# Mutational analysis of a minibinder against a DUF5069 domain-containing protein

The target is a DUF5069 domain-containing protein from Gammaproteobacteria.

Target sequence: MIVTMQHLRTVPYFGDKPGFCLPLSRQWFARHGLDFRAFVREGIEAERLLATGDGMAAALVQWARECQERDDG

Starting binder sequence: NNLDDFFSEYNGNYSAMKFIVEILIKSGDKEIIQLLLDFLKKSLKEAEEEGYGEDLEGDKKDFEELIKELEKALN

Modelled complex:
Amino acid sequence: MIVTMQHLRTVPYFGDKPGFCLPLSRQWFARHGLDFRAFVREGIEAERLLATGDGMAAALVQWARECQERDDG
Amino acid sequence: NNLDDFFSEYNGNYSAMKFIVEILIKSGDKEIIQLLLDFLKKSLKEAEEEGYGEDLEGDKKDFEELIKELEKALN
């Protein structure tokens, strides 16, 4: 399953405004050894995000799964 | 661990970032306010230098608003 920038921009989190900003997400990707430019261009496999063990990655992957289920159904 | 790691993990969301900024300004701790200001400026500058173009435009506006509030609190 591919997680995309659209998922990152729409994930519910805090308050009324969903999503995560590019500057800090870029730093998060770099900190975990992930290629943010490739992610913005074509997304990333959910398994690679989950392999970080990070709670934000888990929340993002869960959101992407919910979006896919909504689209399938 | 440090302030940069904390902001990187919690503050990628604009509403959360704004909440943190408001709390720190009310604290009156100018040293921490200055650290957050420097962090936001650095984070935005690095993203601009990597050339994300229009994908960054909305974030730039949001960051600039927070930066202005922090600068006002330091004066």
């Amino acid at each position: 399953m591919i997680v995309t920038m659209q998922h990152l921009r729409t994930v519910p989190y805090f308050g009324d405004k969903p999503g995560f900003c590019l500057p800090l997400s870029r730093q998060w990707f770099a900190r975990h050894g992930l290629d943010f430019r490739a992610f913005v261009r074509e997304g990333i496999e959910a398994e690679r995000l989950l392999a970080t063990g990070d709670g934000m990655a888990a929340a993002l992957v869960q959101w992407a799964r919910e979006c896919q289920e909504r689209d399938d159904g | 661990n440090n302030l940069d790691d904390f902001f990187s993990e919690y503050n990628g969301n604009y509403s959360a970032m704004k909440f943190i900024v408001e709390i720190l300004i009310k604290s009156g701790d100018k040293e921490i306010i200055q650290l957050l200001l420097d962090f936001l400026k650095k984070s935005l500058k690095e993203a601009e230098e990597e050339g994300y173009g229009e994908d960054l435009e909305g974030d730039k506006k949001d960051f600039e608003e927070l930066i202005k509030e922090l600068e006002k609190a330091l004066n």

All structures and binding effects described here are computed predictions, and none has been measured.

## 1. p.Asn13Glu + p.Glu50Tyr

Binder Asn13, in a loop, lies against target Tyr13 and Phe20 and hydrogen-bonds to the Lys17 and Gly19 backbone. Binder Glu50, in helix 3, pairs with target Arg26. Predicted affinity falls sharply, so the starting design remains the current lead. The variant cannot be placed reliably on the target, and the loss of these polar interactions is only a plausible explanation.

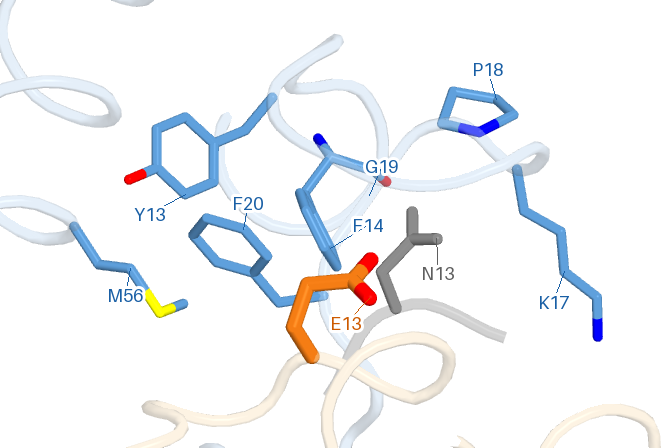
The p.Asn13Glu site, with the old side chain gray, the new one orange and target residues, including Tyr13, Lys17, Gly19 and Phe20, blue. Here and below, any dashes link polar atoms that lie close in one sampled model; some don't hold up in repeat predictions, and the text doesn't count them.

## 2. p.Gly12Arg + p.Ala16Gln + p.Tyr52Glu + p.Asp55Tyr

In the binder's loops, Gly12 shares a backbone hydrogen bond with target Cys21, and Tyr52 rests on target Leu22, Phe36, Arg37 and Val40. Binder Ala16 (helix 2) meets target Phe14, and Asp55 (helix 4) bonds through its backbone to target Arg9.

The variant is a poorer predicted binder and is dropped. Arg12 gains a salt bridge to target Asp54, Gln16 reaches target Tyr13, and Tyr55 touches target Met5 and Val40. Glu52, however, keeps only Val40. Replacing an aromatic ring with a charge on this largely hydrophobic patch may outweigh the gains.

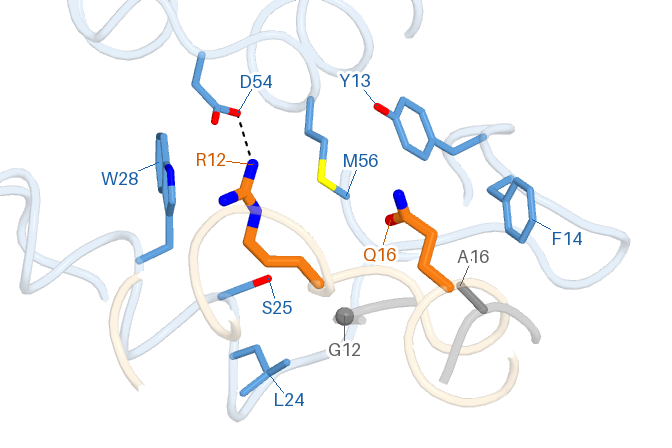
Mutations p.Gly12Arg + p.Ala16Gln with target Tyr13, Phe14, Trp28 and Asp54.

## 3. p.Glu9Phe + p.Gly12Trp + p.Asn13Trp + p.Leu56Ile

Binder Glu9 (helix 1) sits near the like-charged target Asp54, Gly12 and Asn13 bond to the target backbone, and Leu56 (helix 4) covers target Leu22 and Pro23. The set is predicted to be harmful and is not kept. Both tryptophans contact target Phe20 and Met56, Ile56 keeps the leucine's partners, and Phe9 finds none. The added bulk may displace the loop, since the Asn13 hydrogen bonds vanish and binder Ser15 and Ala16 leave target Phe14.

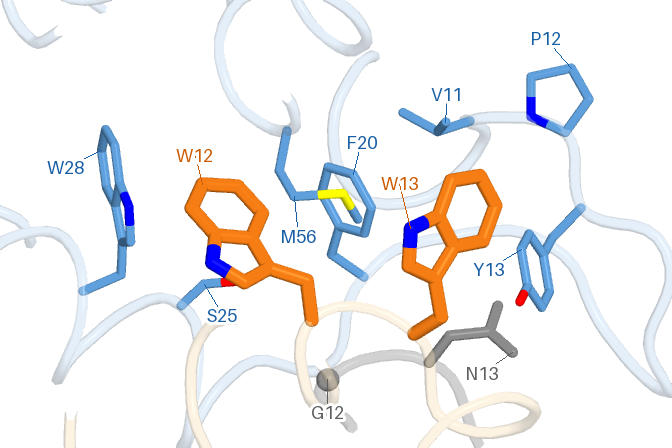
Mutations p.Gly12Trp + p.Asn13Trp with target Tyr13, Phe20, Trp28 and Met56.

## 4. p.Tyr52Ile + p.Asp59Val

Binder Tyr52 covers the hydrophobic patch around target Phe36. Binder Asp59 (helix 4) forms a salt bridge with target Arg9, hydrogen-bonds to the Leu22 backbone and touches Cys21 and Pro23. The pair is predicted to destabilize the complex severely and is discarded. No dependable binding geometry emerges. Valine can make neither polar interaction of aspartate, although losing the tyrosine ring may also contribute.

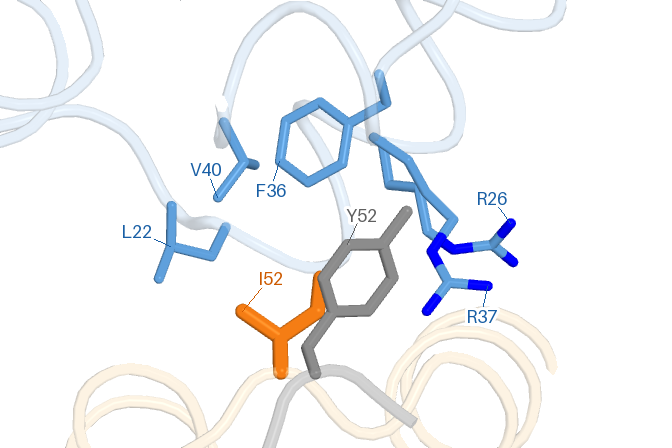
The p.Tyr52Ile site with target Leu22, Phe36, Arg37 and Val40.

## 5. p.Gly12Pro + p.Ser15His + p.Ser43Ile + p.Asp62Glu

Besides loop residue Gly12, this variant alters binder Ser15 (helix 2), Ser43 (helix 3) and Asp62 (helix 4), which engage target Phe14, Gln27 and Lys17, respectively. The predicted effect is negative, and the current lead stands. Pro12 and Ile43 both reach target Leu24, Glu62 retains the salt bridge, and His15 moves to target Gly15 and Lys17. Lost packing against Phe14 and lost hydrogen bonds from binder Asn13 and Ser43 may explain the decline.

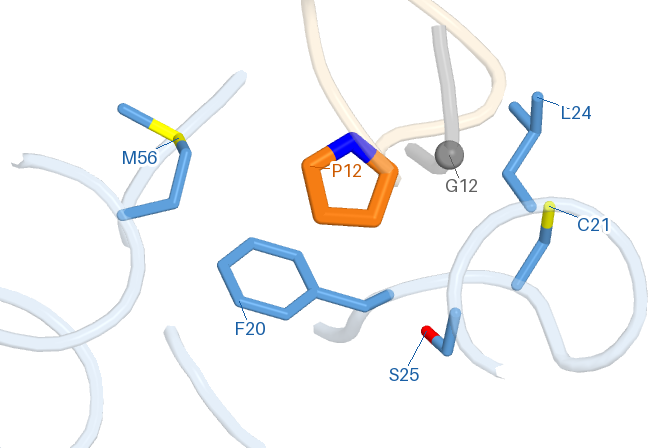
The p.Gly12Pro site with target Phe20, Cys21, Leu24 and Met56.

## 6. p.Ser8Val + p.Gly12Met + p.Ala16Met + p.Lys72Glu

Binder Ser8 (helix 1) only grazes target Gln27 and Arg31, Gly12 offers just its backbone, Ala16 touches target Phe14, and Lys72 (helix 4) has no lasting contact. Predicted affinity rises, and all four mutations pass into the current lead.

Met12 preserves the backbone bond while settling among target Phe20, Leu24, Ser25, Trp28 and Met56. Val8 contacts target Gln27, Trp28 and Arg31, and binder Asp5 now pairs with that arginine. Met16 stays on Phe14, and Glu72 remains unengaged. Greater burial of nonpolar surface is a likely cause, though no single mutation can be credited.

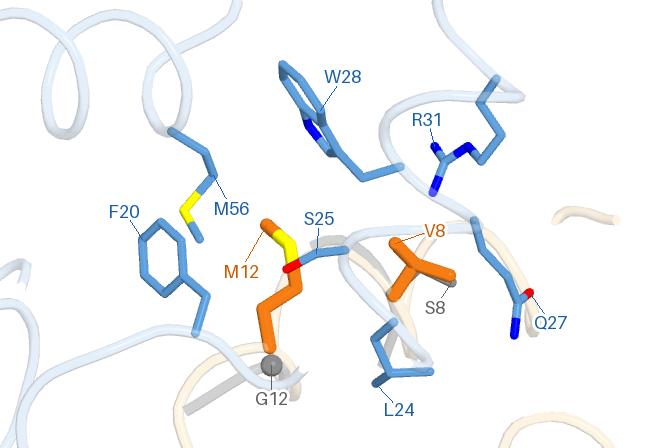
Mutations p.Ser8Val + p.Gly12Met with target Phe20, Gln27, Trp28, Arg31 and Met56.

## 7. p.Ser15Gly + p.Met16His + p.Met17Ala + p.Tyr52Leu

In binder helix 2, Ser15 and Met16 touch target Phe14, and Met17 skims target Cys21 and Leu24. Binder Tyr52 covers its patch and here also bonds to the target Arg37 backbone. This variant is a poorer predicted binder and is set aside. His16 meets target Tyr13 and Phe14, Gly15 and Ala17 make little or no contact, and Leu52 reaches only target Leu22 and Phe36. The smaller side chains probably leave both regions underfilled.

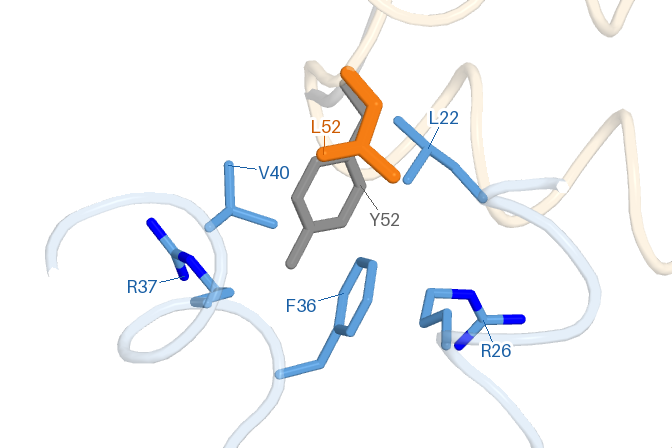
The p.Tyr52Leu site with target Leu22, Arg26, Phe36 and Arg37.

## 8. p.Ser43Leu + p.Asp59Val

Binder Ser43 hydrogen-bonds to target Gln27, while Asp59 links target Arg9 and the Leu22 backbone. The predicted effect is strongly negative, and neither mutation is retained. Leu43 lies against target Pro23, Leu24 and Gln27, and Val59 against Leu22 and Pro23. Nonpolar contact seems a poor substitute for the polar bonds, perhaps because it leaves a target backbone amide without a partner.

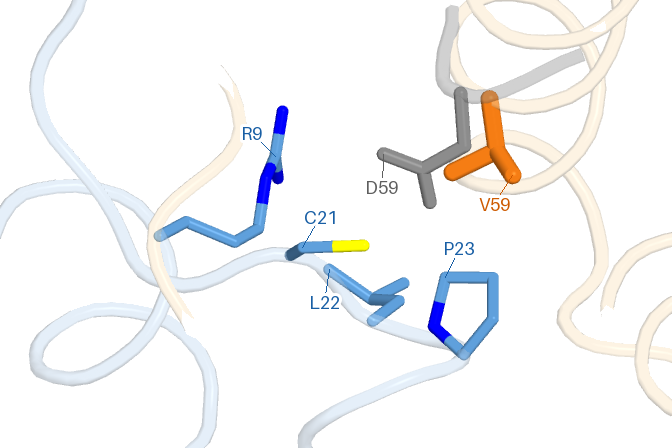
The p.Asp59Val site with target Arg9, Cys21, Leu22 and Pro23.

## 9. p.Asp55Glu + p.Leu56Phe

In binder helix 4, the Asp55 backbone bonds to target Arg9, and Leu56 spans target Leu22 and Pro23. Predicted affinity falls, leaving the current lead in place. Glu55 adds a salt bridge to Arg9 and touches target Met5, but Phe56 loses Leu22. The flat ring may fit this site less well than leucine does.

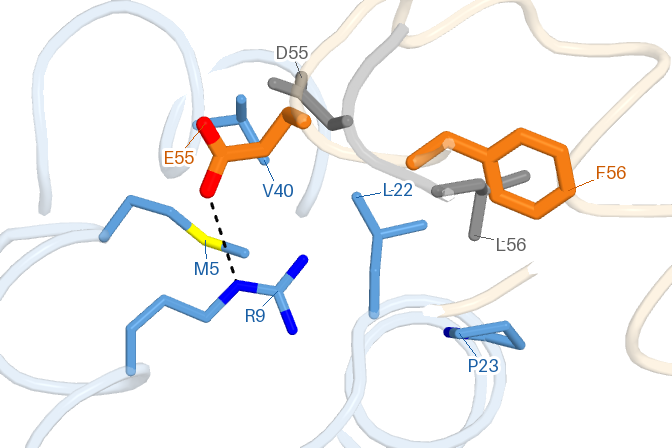
Mutations p.Asp55Glu + p.Leu56Phe with target Met5, Arg9, Leu22 and Pro23.

## 10. p.Glu9Leu + p.Glu46Arg + p.Tyr52Thr + p.Asp59Val

Binder Glu9 neighbors target Asp54, Glu46 (helix 3) pairs with target Arg26, Tyr52 covers the hydrophobic patch, and Asp59 holds target Arg9. The combination is predicted to be very harmful and is rejected. Its placement is too uncertain to assign contacts. Removing two acidic partners of target arginines, reversing one charge and shrinking the tyrosine could all contribute.

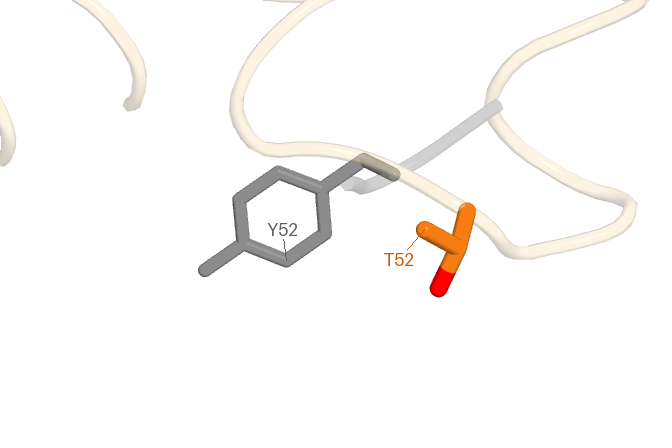
The p.Tyr52Thr site, with the old binder superposed on the new pose and no target residue near enough to draw.

## 11. p.Phe7Val + p.Phe19Gln + p.Glu46Asp + p.Asp62Gly

Binder Phe7 (helix 1) brushes target Leu24, and Phe19 (helix 2) touches target Phe14. Binder Glu46 and Asp62 pair with target Arg26 and Lys17. These mutations are predicted to destabilize the complex and are not adopted. Asp46 maintains its salt bridge, but Val7, Gln19 and Gly62 have no persistent target partner. Those losses may be responsible, and glycine could also weaken helix 4.

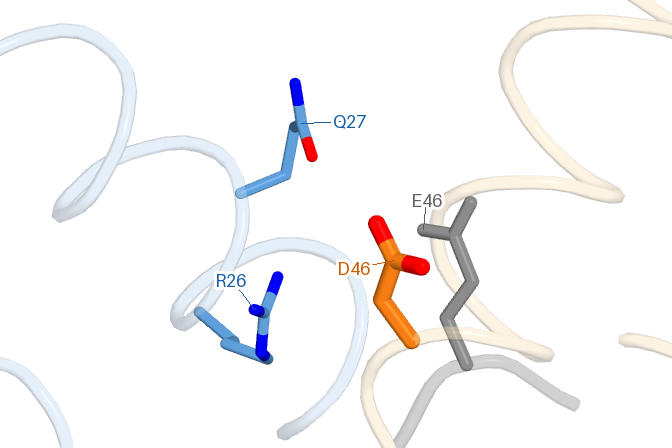
The p.Glu46Asp site with target Arg26 and Gln27.

## 12. p.Glu9Lys + p.Met16Trp + p.Asp59Phe + p.Asp62Gln

Binder Glu9 lies near target Asp54, and Met16 on target Phe14. Binder Asp59 and Asp62 bridge to target Arg9 and Lys17. The result is a far poorer predicted binder, which is dropped. Trp16 keeps Phe14, while Lys9 and Gln62 make only marginal contact. Phe59 meets target Phe20, Cys21 and Leu22 without the aspartate's polar bonds, again suggesting that this site favors a carboxylate.

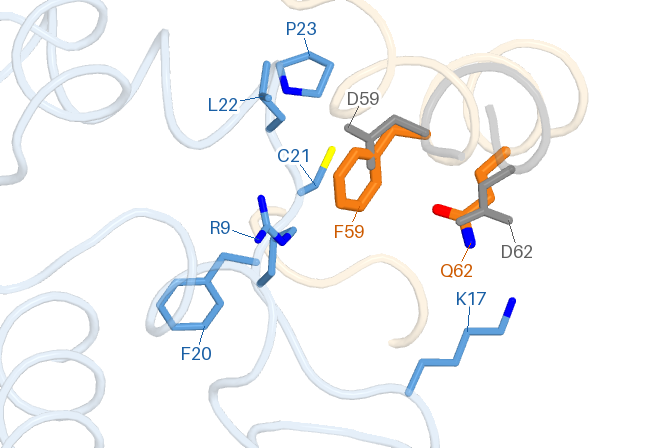
Mutations p.Asp59Phe + p.Asp62Gln with target Arg9, Lys17, Phe20 and Leu22.

## 13. p.Asp4Tyr + p.Phe63Trp

Binder Asp4 (helix 1) has no regular target partner, and Phe63 (helix 4) rests on target Cys21 and Pro23. The pair is predicted to be harmful and is not carried forward. Trp63 adds target Leu24, and Tyr4 stays unengaged. Target Arg31 exchanges its bonds to binder Asp5 for packing against binder Glu9 and Tyr10. These mixed changes do not clearly explain the result.

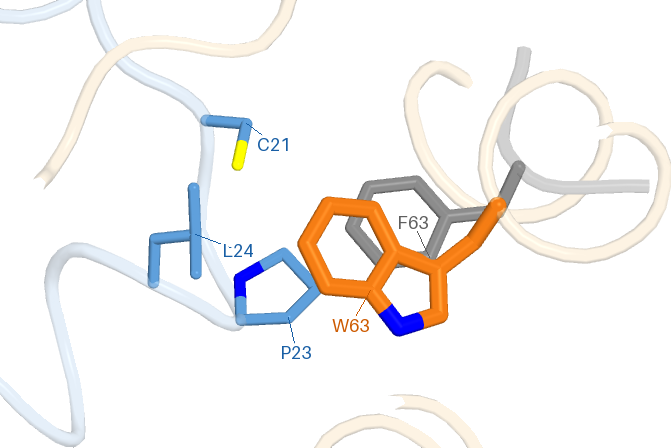
The p.Phe63Trp site with target Cys21, Pro23 and Leu24.

## 14. p.Glu9Gln + p.Met12Val

Binder Glu9 faces target Asp54, and Met12 fills the site between target Phe20 and Trp28. The mutations are predicted to be harmless but offer no clear gain, so the current lead is unchanged. Gln9 hydrogen-bonds to Asp54. Val12 keeps the backbone bond and target Phe20, Leu24 and Met56, but gives up Ser25 and Trp28. Either both changes are minor or relief of repulsion offsets the reduced packing.

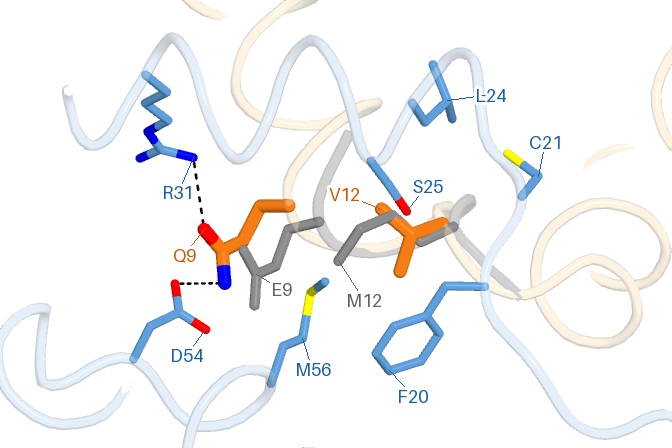
Mutations p.Glu9Gln + p.Met12Val with target Phe20, Leu24, Asp54 and Met56.

## 15. p.Asp5Phe + p.Met17Tyr + p.Phe39His + p.Asp62Tyr

Binder Asp5 (helix 1) and Asp62 pair with target Arg31 and Lys17. Binder Phe39 (helix 3) covers target Gln27 and Leu24, the latter also grazed by Met17. Predicted affinity falls steeply, and the variant is discarded. Tyr17 settles on Leu24, but His39 scarcely reaches the target, and Phe5 and Tyr62 disengage. The combined loss of salt bridges and phenylalanine packing is a likely cause.

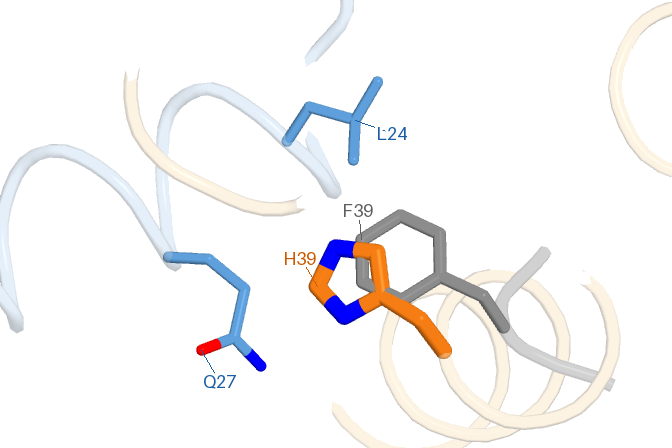
The p.Phe39His site with target Leu24 and Gln27.

## 16. p.Tyr14Met + p.Glu31Lys

Binder Tyr14 (helix 2) leans on target Lys17, whereas binder Glu31 (helix 3) makes no sustained contact. The pair is predicted to stabilize the complex, and this variant becomes the current lead.

Met14 now touches target Cys21, while Lys31 stays unengaged. Binder Asn13 gains a hydrogen bond to the target Phe14 backbone, and binder Tyr10 and Met17 meet target His32 and Leu24, although binder Asp5 and Val8 lose some contacts. Flexible methionine may let this segment seat better, but an effect of the charge reversal cannot be excluded.

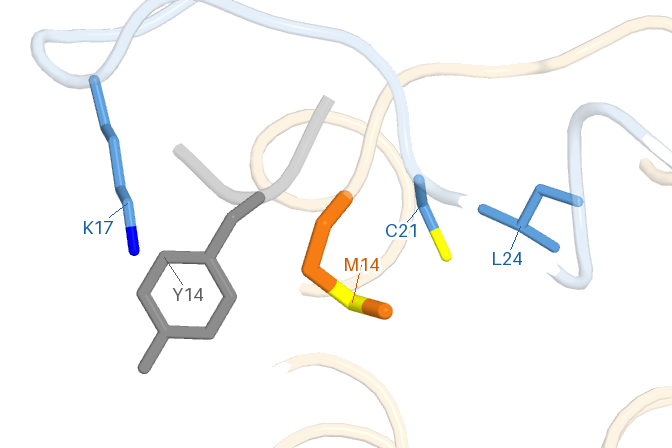
The p.Tyr14Met site with target Lys17, Cys21 and Leu24.

## 17. p.Ile32Asn + p.Asp55Tyr

Binder Ile32 (helix 3) has no stable target contact, and Asp55 bonds to target Arg9 through its backbone. Predicted affinity is essentially unchanged, and the current lead is kept. Asn32 finds no partner, while Tyr55 retains the bond and adds target Leu22. Position 55 probably tolerates the change because a backbone bond needs no particular side chain.

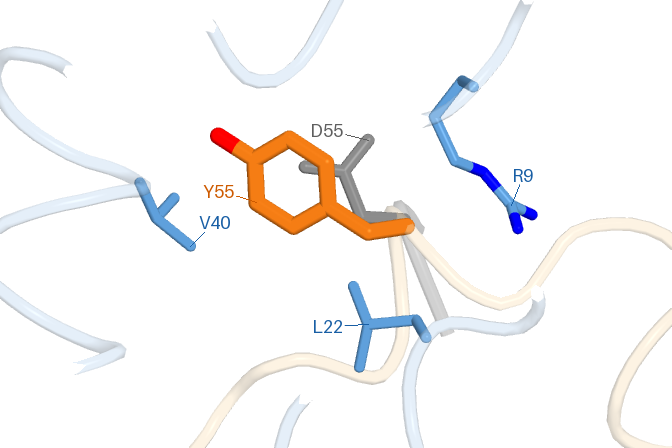
The p.Asp55Tyr site with target Arg9, Leu22 and Val40.

## 18. p.Glu9Gln + p.Asn11Gly

In the current lead, binder Glu9 forms a salt bridge with target Arg31, and loop residue Asn11 lightly touches target Leu24 and Met56. The predicted effect is about neutral, and neither mutation is adopted. Gln9 hydrogen-bonds to target Arg31 and Asp54, Gly11 remains peripheral, and nearby contacts are both gained and lost. As in variant 14, the charge at binder position 9 appears dispensable.

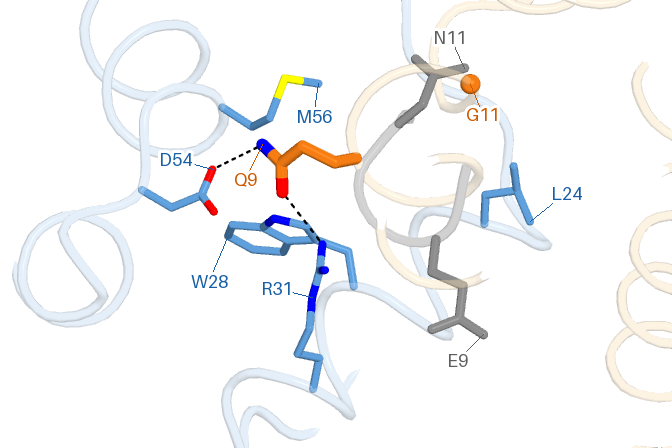
Mutations p.Glu9Gln + p.Asn11Gly, with the old binder superposed on the new pose, beside target Leu24, Arg31 and Asp54.

## 19. p.Met12Val + p.Met16Pro

Binder Met12 contacts target Phe20, Ser25, Trp28 and Met56, and Met16 lies on target Phe14. The pair is predicted to be highly harmful and is rejected. Val12 keeps its backbone bond and Pro16 touches target Tyr13 and Phe14, but binder Asn13 loses its hold on target Phe14 and Phe20. Because valine is tolerated in variant 14, proline is the likelier cause: it lacks a backbone amide hydrogen and may distort helix 2.

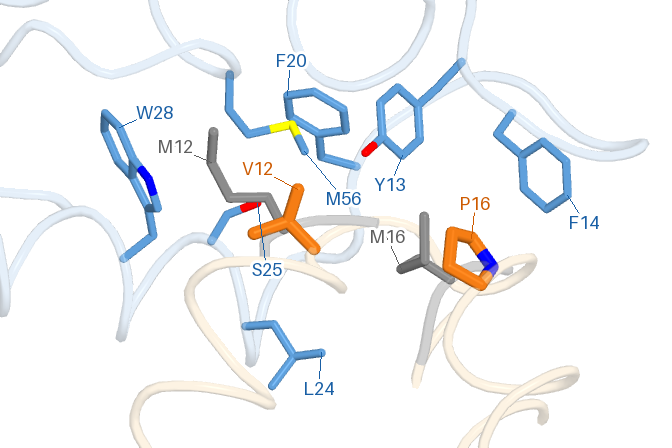
Mutations p.Met12Val + p.Met16Pro with target Tyr13, Phe14, Phe20 and Trp28.

## Final design and interface preferences

Variant 16 is the best design overall and a far better predicted binder than the start, with a confidently modelled interface. It carries p.Ser8Val + p.Gly12Met + p.Tyr14Met + p.Ala16Met + p.Glu31Lys + p.Lys72Glu.

Final binder sequence: NNLDDFFVEYNMNMSMMKFIVEILIKSGDKKIIQLLLDFLKKSLKEAEEEGYGEDLEGDKKDFEELIKELEEALN

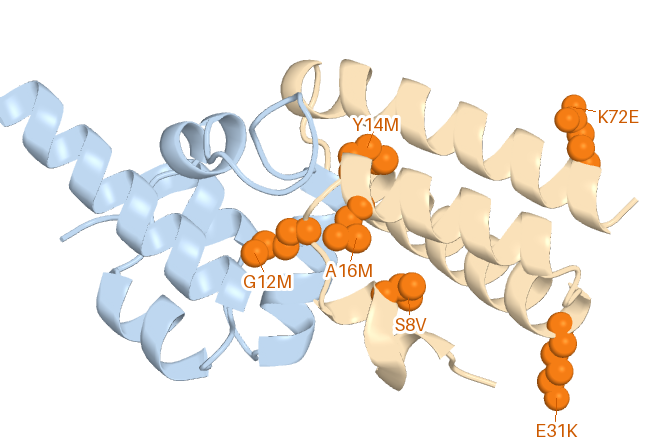
The final complex, with the target pale blue, the binder pale orange and side chains that differ from the start as orange spheres.

The predictions favor hydrophobic coverage of target Phe20 to Trp28, flanked by acidic partners for the target's arginines. Every variant combines mutations, so preferences at single positions are inferences. The most consistent are for binder Asp59, whose carboxylate engages target Arg9 and the Leu22 backbone, and binder Tyr52, whose ring covers target Leu22, Phe36 and Val40. Binder Glu46 and Glu50 pair with target Arg26, while binder Phe39, Leu56 and Phe63 supply nonpolar packing around target Pro23 and Leu24.

In the binder's first loop and helix 2, the predictions favor a moderately sized hydrophobic residue at position 12, with its backbone bonded to target Cys21, followed by a hydrogen-bonding Asn13 and flexible methionines at 14 and 16. Binder positions 9, 11 and 55 appear to allow some variation. The predictions disfavor hydrophobic replacements for Asp59, smaller or charged residues at 52, bulk or negative charge at 13, larger rings at 56 and 63, and proline at 16.